Student: A tryptophan on one of the helices stands out at this site. The target is a winged helix-turn-helix domain-containing protein from unclassified Candidatus Omnitrophota, possibly just one domain of it.

Target: MITEIGIVSGEIWHYLEQHKTCSLTELVEGTDKSRNVVLMALGWLSREGHVILEDRENDYKITLRF

Starting antibody Fv: VH: EVQLLESGGGLVQPGGSLRLSCAASGFTVSNFDMSWVRQAPGKGLEWVSAIMSFLGSIYYADSVKGRFTISRDNSKNTLYLQMNSLRDEDTAVYYCAKGISYTTDDLRADWGQGTLVTVSS VL: DIQMTQSPSSLSASVGDRVTITCQASQDIDIFLNWYQQRPGKAPKLLIFEADNLATGVPSRFSGSGSGTDFTFTISSLQPEDIATYYCQQTWNMPMTFGQGTKLEIK

In silico complex, binder last:
Amino acid sequence: MITEIGIVSGEIWHYLEQHKTCSLTELVEGTDKSRNVVLMALGWLSREGHVILEDRENDYKITLRF
Amino acid sequence: EVQLLESGGGLVQPGGSLRLSCAASGFTVSNFDMSWVRQAPGKGLEWVSAIMSFLGSIYYADSVKGRFTISRDNSKNTLYLQMNSLRDEDTAVYYCAKGISYTTDDLRADWGQGTLVTVSS
Amino acid sequence: DIQMTQSPSSLSASVGDRVTITCQASQDIDIFLNWYQQRPGKAPKLLIFEADNLATGVPSRFSGSGSGTDFTFTISSLQPEDIATYYCQQTWNMPMTFGQGTKLEIK
Repeated sequence: MITEIGIVSGEIWHYLEQHKTCSLTELVEGTDKSRNVVLMALGWLSREGHVILEDRENDYKITLRF
Repeated sequence: EVQLLESGGGLVQPGGSLRLSCAASGFTVSNFDMSWVRQAPGKGLEWVSAIMSFLGSIYYADSVKGRFTISRDNSKNTLYLQMNSLRDEDTAVYYCAKGISYTTDDLRADWGQGTLVTVSS
Repeated sequence: DIQMTQSPSSLSASVGDRVTITCQASQDIDIFLNWYQQRPGKAPKLLIFEADNLATGVPSRFSGSGSGTDFTFTISSLQPEDIATYYCQQTWNMPMTFGQGTKLEIK
């Protein structure tokens, strides 16, 4: 689980490097990873300051923070 | 206490090479985004290169791409800029900068005092 | 590259004056804009990050606002030690370009 979260975090970062901002739905589809693992990786990336998460009704807006 | 100390600047002829160093203390270089920013005499700031804390991703300004290489040595807690094929327009004070720590109560970016590179015939 | 244009390029003001500097991005950069102060002969110092957040230890007379393409930096009551050149920088895309600078002098 922890190794998988680290790998998925890297894939999320590369996706956002190209797209800058996206919805959680777009991110799950774009990375082709489990929604639960994507959410856990986003939690870790957000805690480390690498992304900004904004609550959007039934989804999230995710933005890369350089 | 965070400190950044640049060194390695000097006078060099066009086509020459220099290696700049930025010795860091008070923090671990690999834990932060690190960058080089330059300022030609009497001019504004120009972003040159960065190495990101996450994944170590590296970026360059187009004006230096292919000629400059950013790197870090974690055992020496030091950031480097290898500058090859130097040109007159590379003459500047080169600053080392530490990115903001978003995970602490101390929301600062820190800069060194700079090292002068002069490229002249 | 994203171009950052500051206005004015220079200004003079009296101690106690309210000073406003603007920065315009060539494309939408959301809130990803920093403001720096560079005193003569010194390294730049971060004052404001992500448009309106005061960096640690920066006096409250400094503030920022804006989003998208238009950003404003304000000194509410100019002090003698505020003589400097001020730069904006976008952090939305690489390269993280700076504005050309605004030189602030005391009358």

Numbering is sequential along each chain. What surrounds that tryptophan?

Tutor: Target Trp13 meets heavy-chain Met52, Phe54 and Leu55 of CDR-H2. CDR-H3 reaches target Arg47, Glu48 and Arg65, while the light chain covers Lys20 and the stretch from Lys61 to Phe66. Every structure and binding verdict here is computed rather than measured.

Student: Can a variant with heavy-chain L55Y and Y59D out-bind the starting design?

Tutor: No, it is predicted to fall short. Tyr55 hydrogen-bonds to the backbone of target Gly6 and Gly10 but gives up leucine's contact with Trp13. The shorter Asp59 loses tyrosine's hydrogen bond to target Glu17 and may repel that acid. Either edit could be responsible.

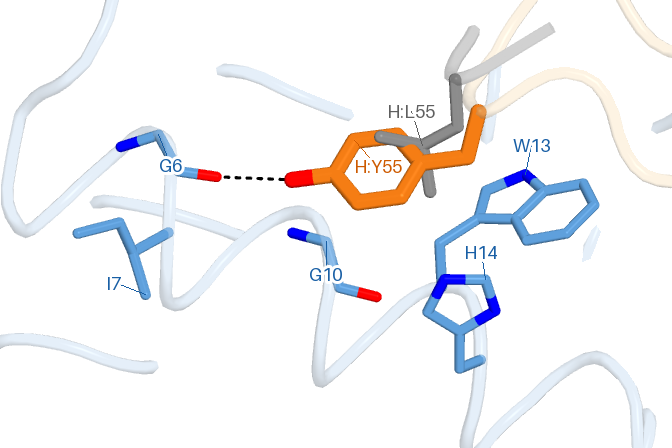
Heavy-chain L55Y near target Gly6, Gly10, Trp13 and His14, with the old side chain gray, the new one orange and target residues blue. The close-ups each come from a single predicted structure, whose polar contacts are dashed; only those that persist from model to model count as bonds in the text.

Student: Is heavy-chain Y102E expected to increase affinity?

Tutor: No, a large decrease is expected. Tyr102 in CDR-H3 rests against target Arg65. Glutamate offers a complementary charge, yet the variant cannot be placed reliably on the target. I infer that the ring's broad surface matters more than charge here.

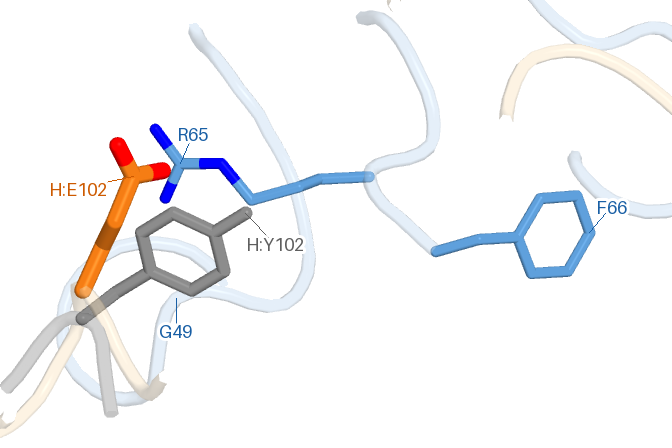
Heavy-chain Y102E laid onto the earlier pose, beside target Gly49, Arg65 and Phe66.

Student: Do heavy-chain F32Y and light-chain D30E make a better or a worse binder?

Tutor: A better one, as predicted, and it becomes the current lead. Heavy-chain position 32 makes no lasting target contact with either ring. Light-chain Glu30 keeps aspartate's salt bridge to target Lys61, perhaps more comfortably with its longer reach. Heavy-chain Phe54 also picks up target Trp44. Neither edit can be credited alone.

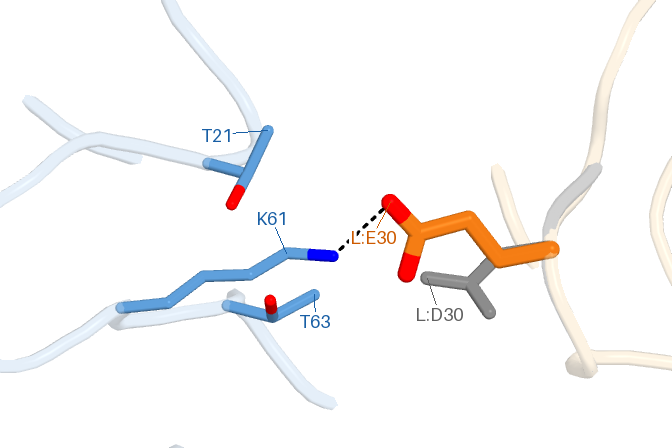
Light-chain D30E with target Thr21, Lys61 and Thr63.

Student: Could heavy-chain M52Y with light-chain W92D give a tighter hold?

Tutor: No, the modelled hold is looser. Tyr52 touches target Trp13 and Phe66, as methionine does. Asp92 in CDR-L3 gains a salt bridge to target Lys20 but loses tryptophan's contact with Thr63, and neighbouring light-chain Asn93 lets go of Lys20. The new charge pair may not repay those losses.

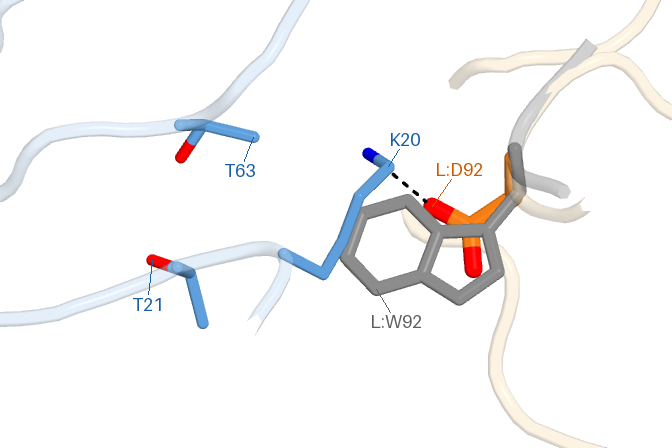
Light-chain W92D with target Lys20, Thr21 and Thr63.

Student: Can heavy-chain M52I and Y102L, plus light-chain F32S and E50W, out-bind the current lead?

Tutor: No, the prediction falls far short, with no dependable binding arrangement. In the current lead, heavy-chain Tyr102 and light-chain Phe32 lie against target Arg65, and light-chain Glu50 forms a salt bridge with it. Replacing them all plausibly dismantles the arginine's surroundings, though the Met52 edit could contribute.

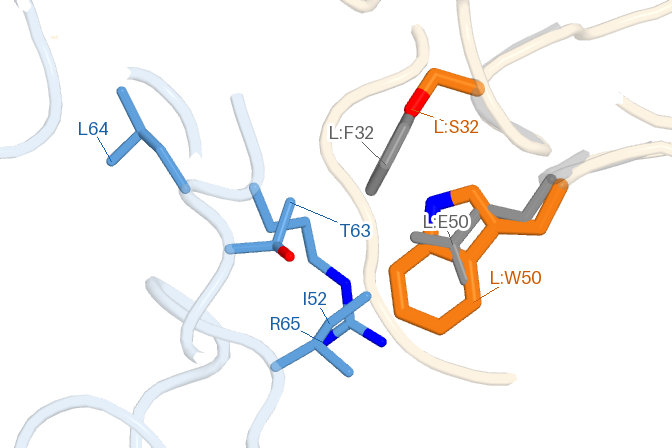
Light-chain F32S and E50W laid onto the earlier pose, near target Ile52, Thr63 and Arg65.

Student: Are heavy-chain T103N and light-chain N93W expected to raise affinity?

Tutor: No, a decrease is expected. Asn103 hydrogen-bonds to the backbone of target Arg47 but loses threonine's contact with Glu48. Trp93 still touches target Lys20, without asparagine's hydrogen bond. Light-chain Phe32 also slips off Arg65, so the bulkier residues may unsettle the fit.

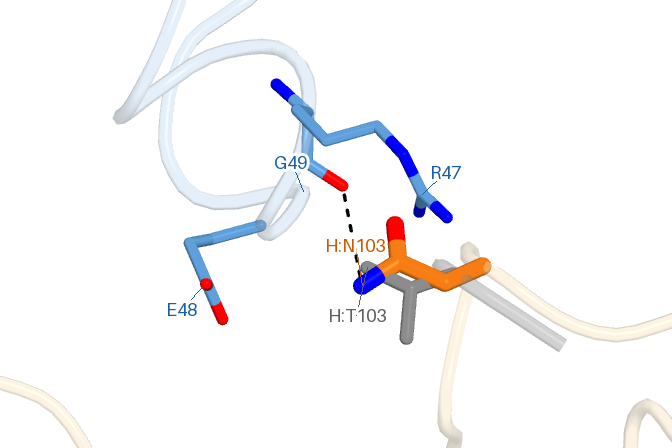
Heavy-chain T103N with target Arg47, Glu48 and Gly49.

Student: Does heavy-chain T103A alone turn this into a better or a worse binder?

Tutor: A better binder by prediction, and it is now the current lead. Alanine keeps the contact with target Glu48, and its backbone hydrogen-bonds to Arg47. Heavy-chain Tyr102 also reaches target Gly49. A smaller side chain probably lets CDR-H3 settle closer to the helix end.

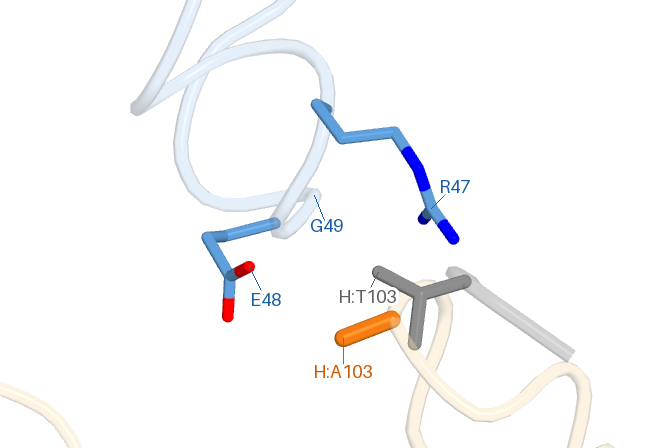
Heavy-chain T103A with target Arg47, Glu48 and Gly49.

Student: Could light-chain T91I tighten the hold?

Tutor: No, the computed hold stays similar, so the edit is not kept. Threonine and isoleucine both merely graze target Phe66, apparently leaving the added hydrophobic surface little to cover.

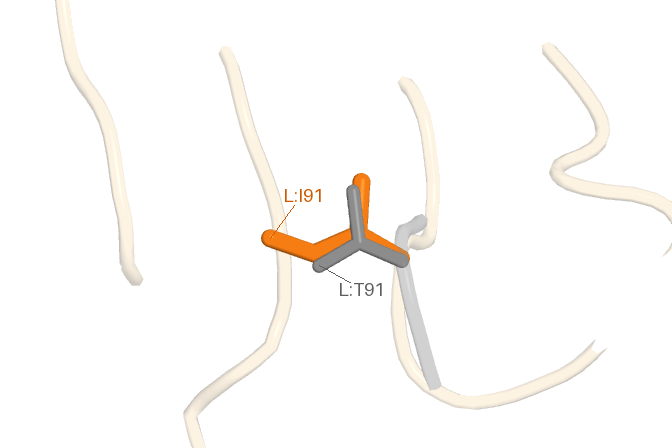
Light-chain T91I, with no target residue close enough to be drawn.

Student: Can heavy-chain F54Y and Y59D, with light-chain T91G and M96I, out-bind the current lead?

Tutor: No, they are predicted to fall far short. Tyr54 keeps target Trp13, Leu45 and His50 but loses Ser9, Gly10 and Trp44. Asp59 again abandons target Glu17. Gly91 only brushes target Phe66, while Asp59, Ile96 and heavy-chain Met52 all lose contact with it. Such widespread losses cannot be pinned on one edit.

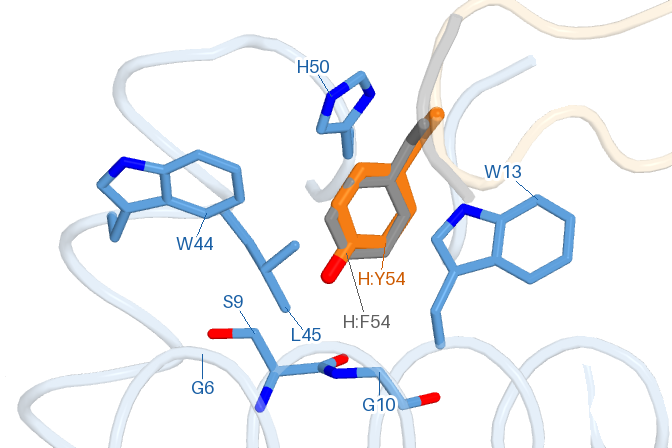
Heavy-chain F54Y among target Ser9, Gly10, Trp13, Trp44, Leu45 and His50.

Student: Is affinity expected to rise with heavy-chain D33L, S53T, S57Q and Y102D?

Tutor: No, a large drop is expected, despite new contacts. Leu33 meets target Phe66, Thr53 hydrogen-bonds to His50, and Gln57 stays peripheral. Asp102 makes a salt bridge with target Arg65, but the ring's packing is gone, and heavy-chain Phe54 leaves Gly10 and Trp13. Charge again seems a poor substitute for the ring.

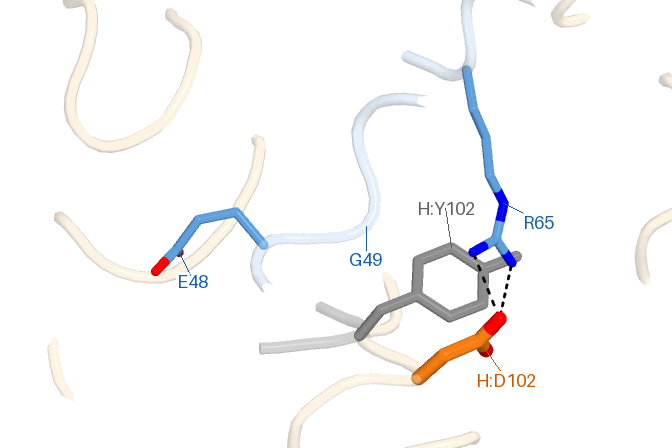
Heavy-chain Y102D with target Glu48, Gly49 and Arg65.

Student: Would heavy-chain M52L, F54M, L55Q and Y102H make a better or a worse binder?

Tutor: A worse one, by prediction. Leu52 touches target Trp13 and Phe66, and His102 hydrogen-bonds to Arg65. But Met54 leaves the pocket phenylalanine fills, reaching only target Glu48, and Gln55 just skims Trp13. The vacated pocket is a plausible cause, though nothing isolates it.

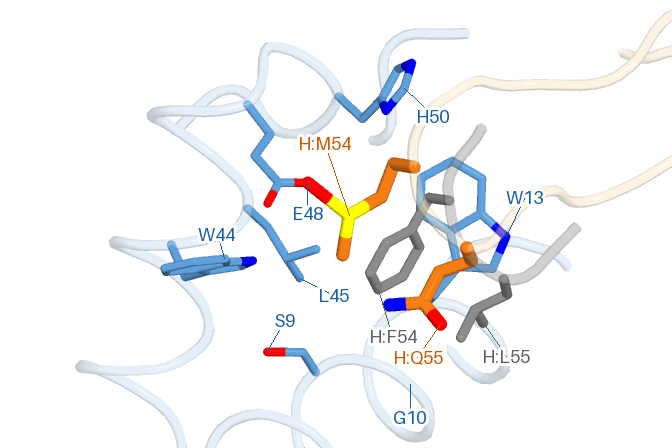
Heavy-chain F54M and L55Q near target Trp13, Trp44, Leu45, Glu48 and His50.

Student: Could heavy-chain Y102S and light-chain N93H give a tighter hold?

Tutor: No, the modelled hold is much looser. His93 preserves asparagine's hydrogen bond to target Lys20. Ser102 finds the backbone of target Arg47 but no longer covers Gly49 or Arg65, which makes the missing tyrosine the likelier cause.

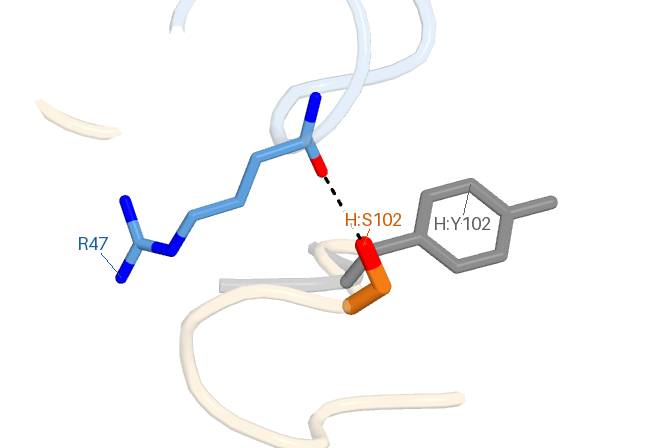
Heavy-chain Y102S beside target Arg47, with the old binder laid onto the new pose.

Student: Can heavy-chain S53N out-bind the current lead?

Tutor: No, it is a predicted tie, and the current lead stays. Serine and asparagine both sit at the fringe of target His50, so the swap changes little.

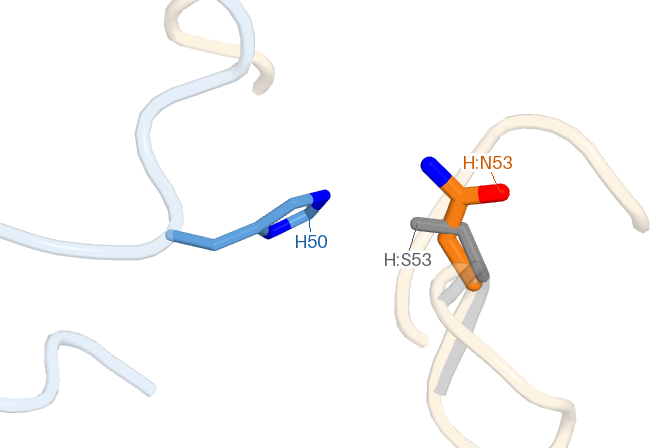
Heavy-chain S53N beside target His50.

Student: Are heavy-chain S53N, F54Y and S101N, with light-chain N93S, expected to increase affinity?

Tutor: Yes, an increase is expected, and all are carried into the current lead. Tyr54 keeps phenylalanine's contacts with target Trp13, Trp44, Leu45 and His50 and adds hydrogen bonds to the backbone of Ser9 and Gly10. Asn53 and Asn101 make no lasting target contact, and Ser93 gives up the bond to Lys20. Tyrosine's hydroxyl is an appealing explanation, but it is not isolated, and the earlier F54Y variant, with different partners, lacks those bonds and fares badly.

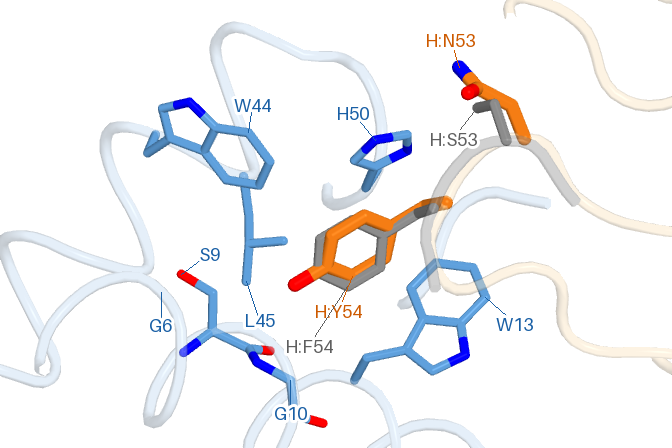
Heavy-chain F54Y and S53N with target Ser9, Gly10, Trp13, Trp44, Leu45 and His50.

Student: Do heavy-chain Y54L, Y102K and A103I, with light-chain T91Y, make a better or a worse binder?

Tutor: A far worse one, as computed, with no trustworthy placement on the target. Leu54 lacks the ring and hydroxyl, Lys102 would bring positive charge toward target Arg65, and Ile103 adds bulk beside Arg47 and Glu48. Tyr91 enlarges a residue that hardly meets the target. The individual effects cannot be separated.

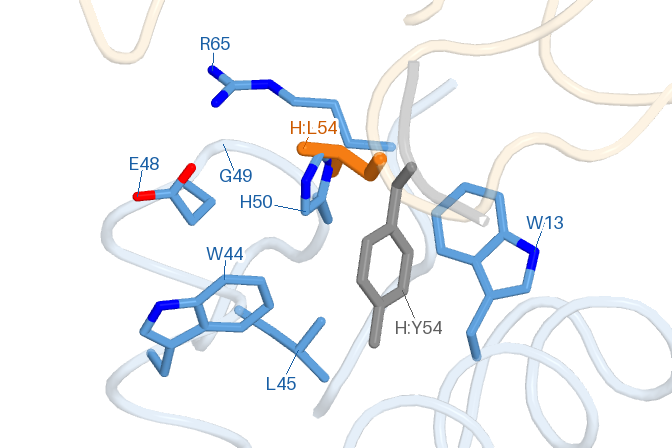
Heavy-chain Y54L laid onto the earlier pose, near target Trp13, Trp44, Leu45 and His50.

Student: Which design comes out best overall?

Tutor: The one carrying heavy-chain F32Y, S53N, F54Y, S101N and T103A, with light-chain D30E and N93S. It is predicted to bind far better than the start, although confidence in its interface is only moderate.

Final design: VH: EVQLLESGGGLVQPGGSLRLSCAASGFTVSNYDMSWVRQAPGKGLEWVSAIMNYLGSIYYADSVKGRFTISRDNSKNTLYLQMNSLRDEDTAVYYCAKGINYATDDLRADWGQGTLVTVSS VL: DIQMTQSPSSLSASVGDRVTITCQASQDIEIFLNWYQQRPGKAPKLLIFEADNLATGVPSRFSGSGSGTDFTFTISSLQPEDIATYYCQQTWSMPMTFGQGTKLEIK

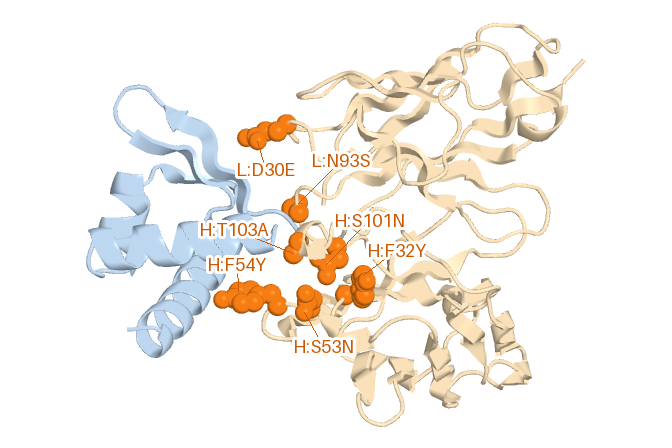
The whole final complex, with the target pale blue, the binder pale orange and side chains that differ from the start as orange spheres.

Student: So what does this target want from a binder?

Tutor: The predictions favor an aromatic ring at heavy-chain 54, among target Trp13, Trp44, Leu45 and His50, with tyrosine able to bond to the helix backbone too. They favor heavy-chain Tyr102 against target Arg65, supported by light-chain Phe32 and Glu50, and a small alanine at heavy-chain 103.

Around these anchors, the best design keeps heavy-chain Leu55 on target Trp13 and Tyr59 bonded to Glu17. Heavy-chain Met52 and light-chain Met94 and Met96 give target Phe66 a hydrophobic cover. Light-chain Trp92 spans target Lys20 and Thr63, and Glu30 pairs with Lys61, though it also lies near the like-charged Glu54.

Avoid trading contacting rings for short acids or other small residues, even when a salt bridge beckons. Every variant that replaces heavy-chain Tyr102 is predicted to bind less well. So are those with aspartate at heavy-chain 59, a non-aromatic residue at 54 or more bulk at 103, although those edits always come with others.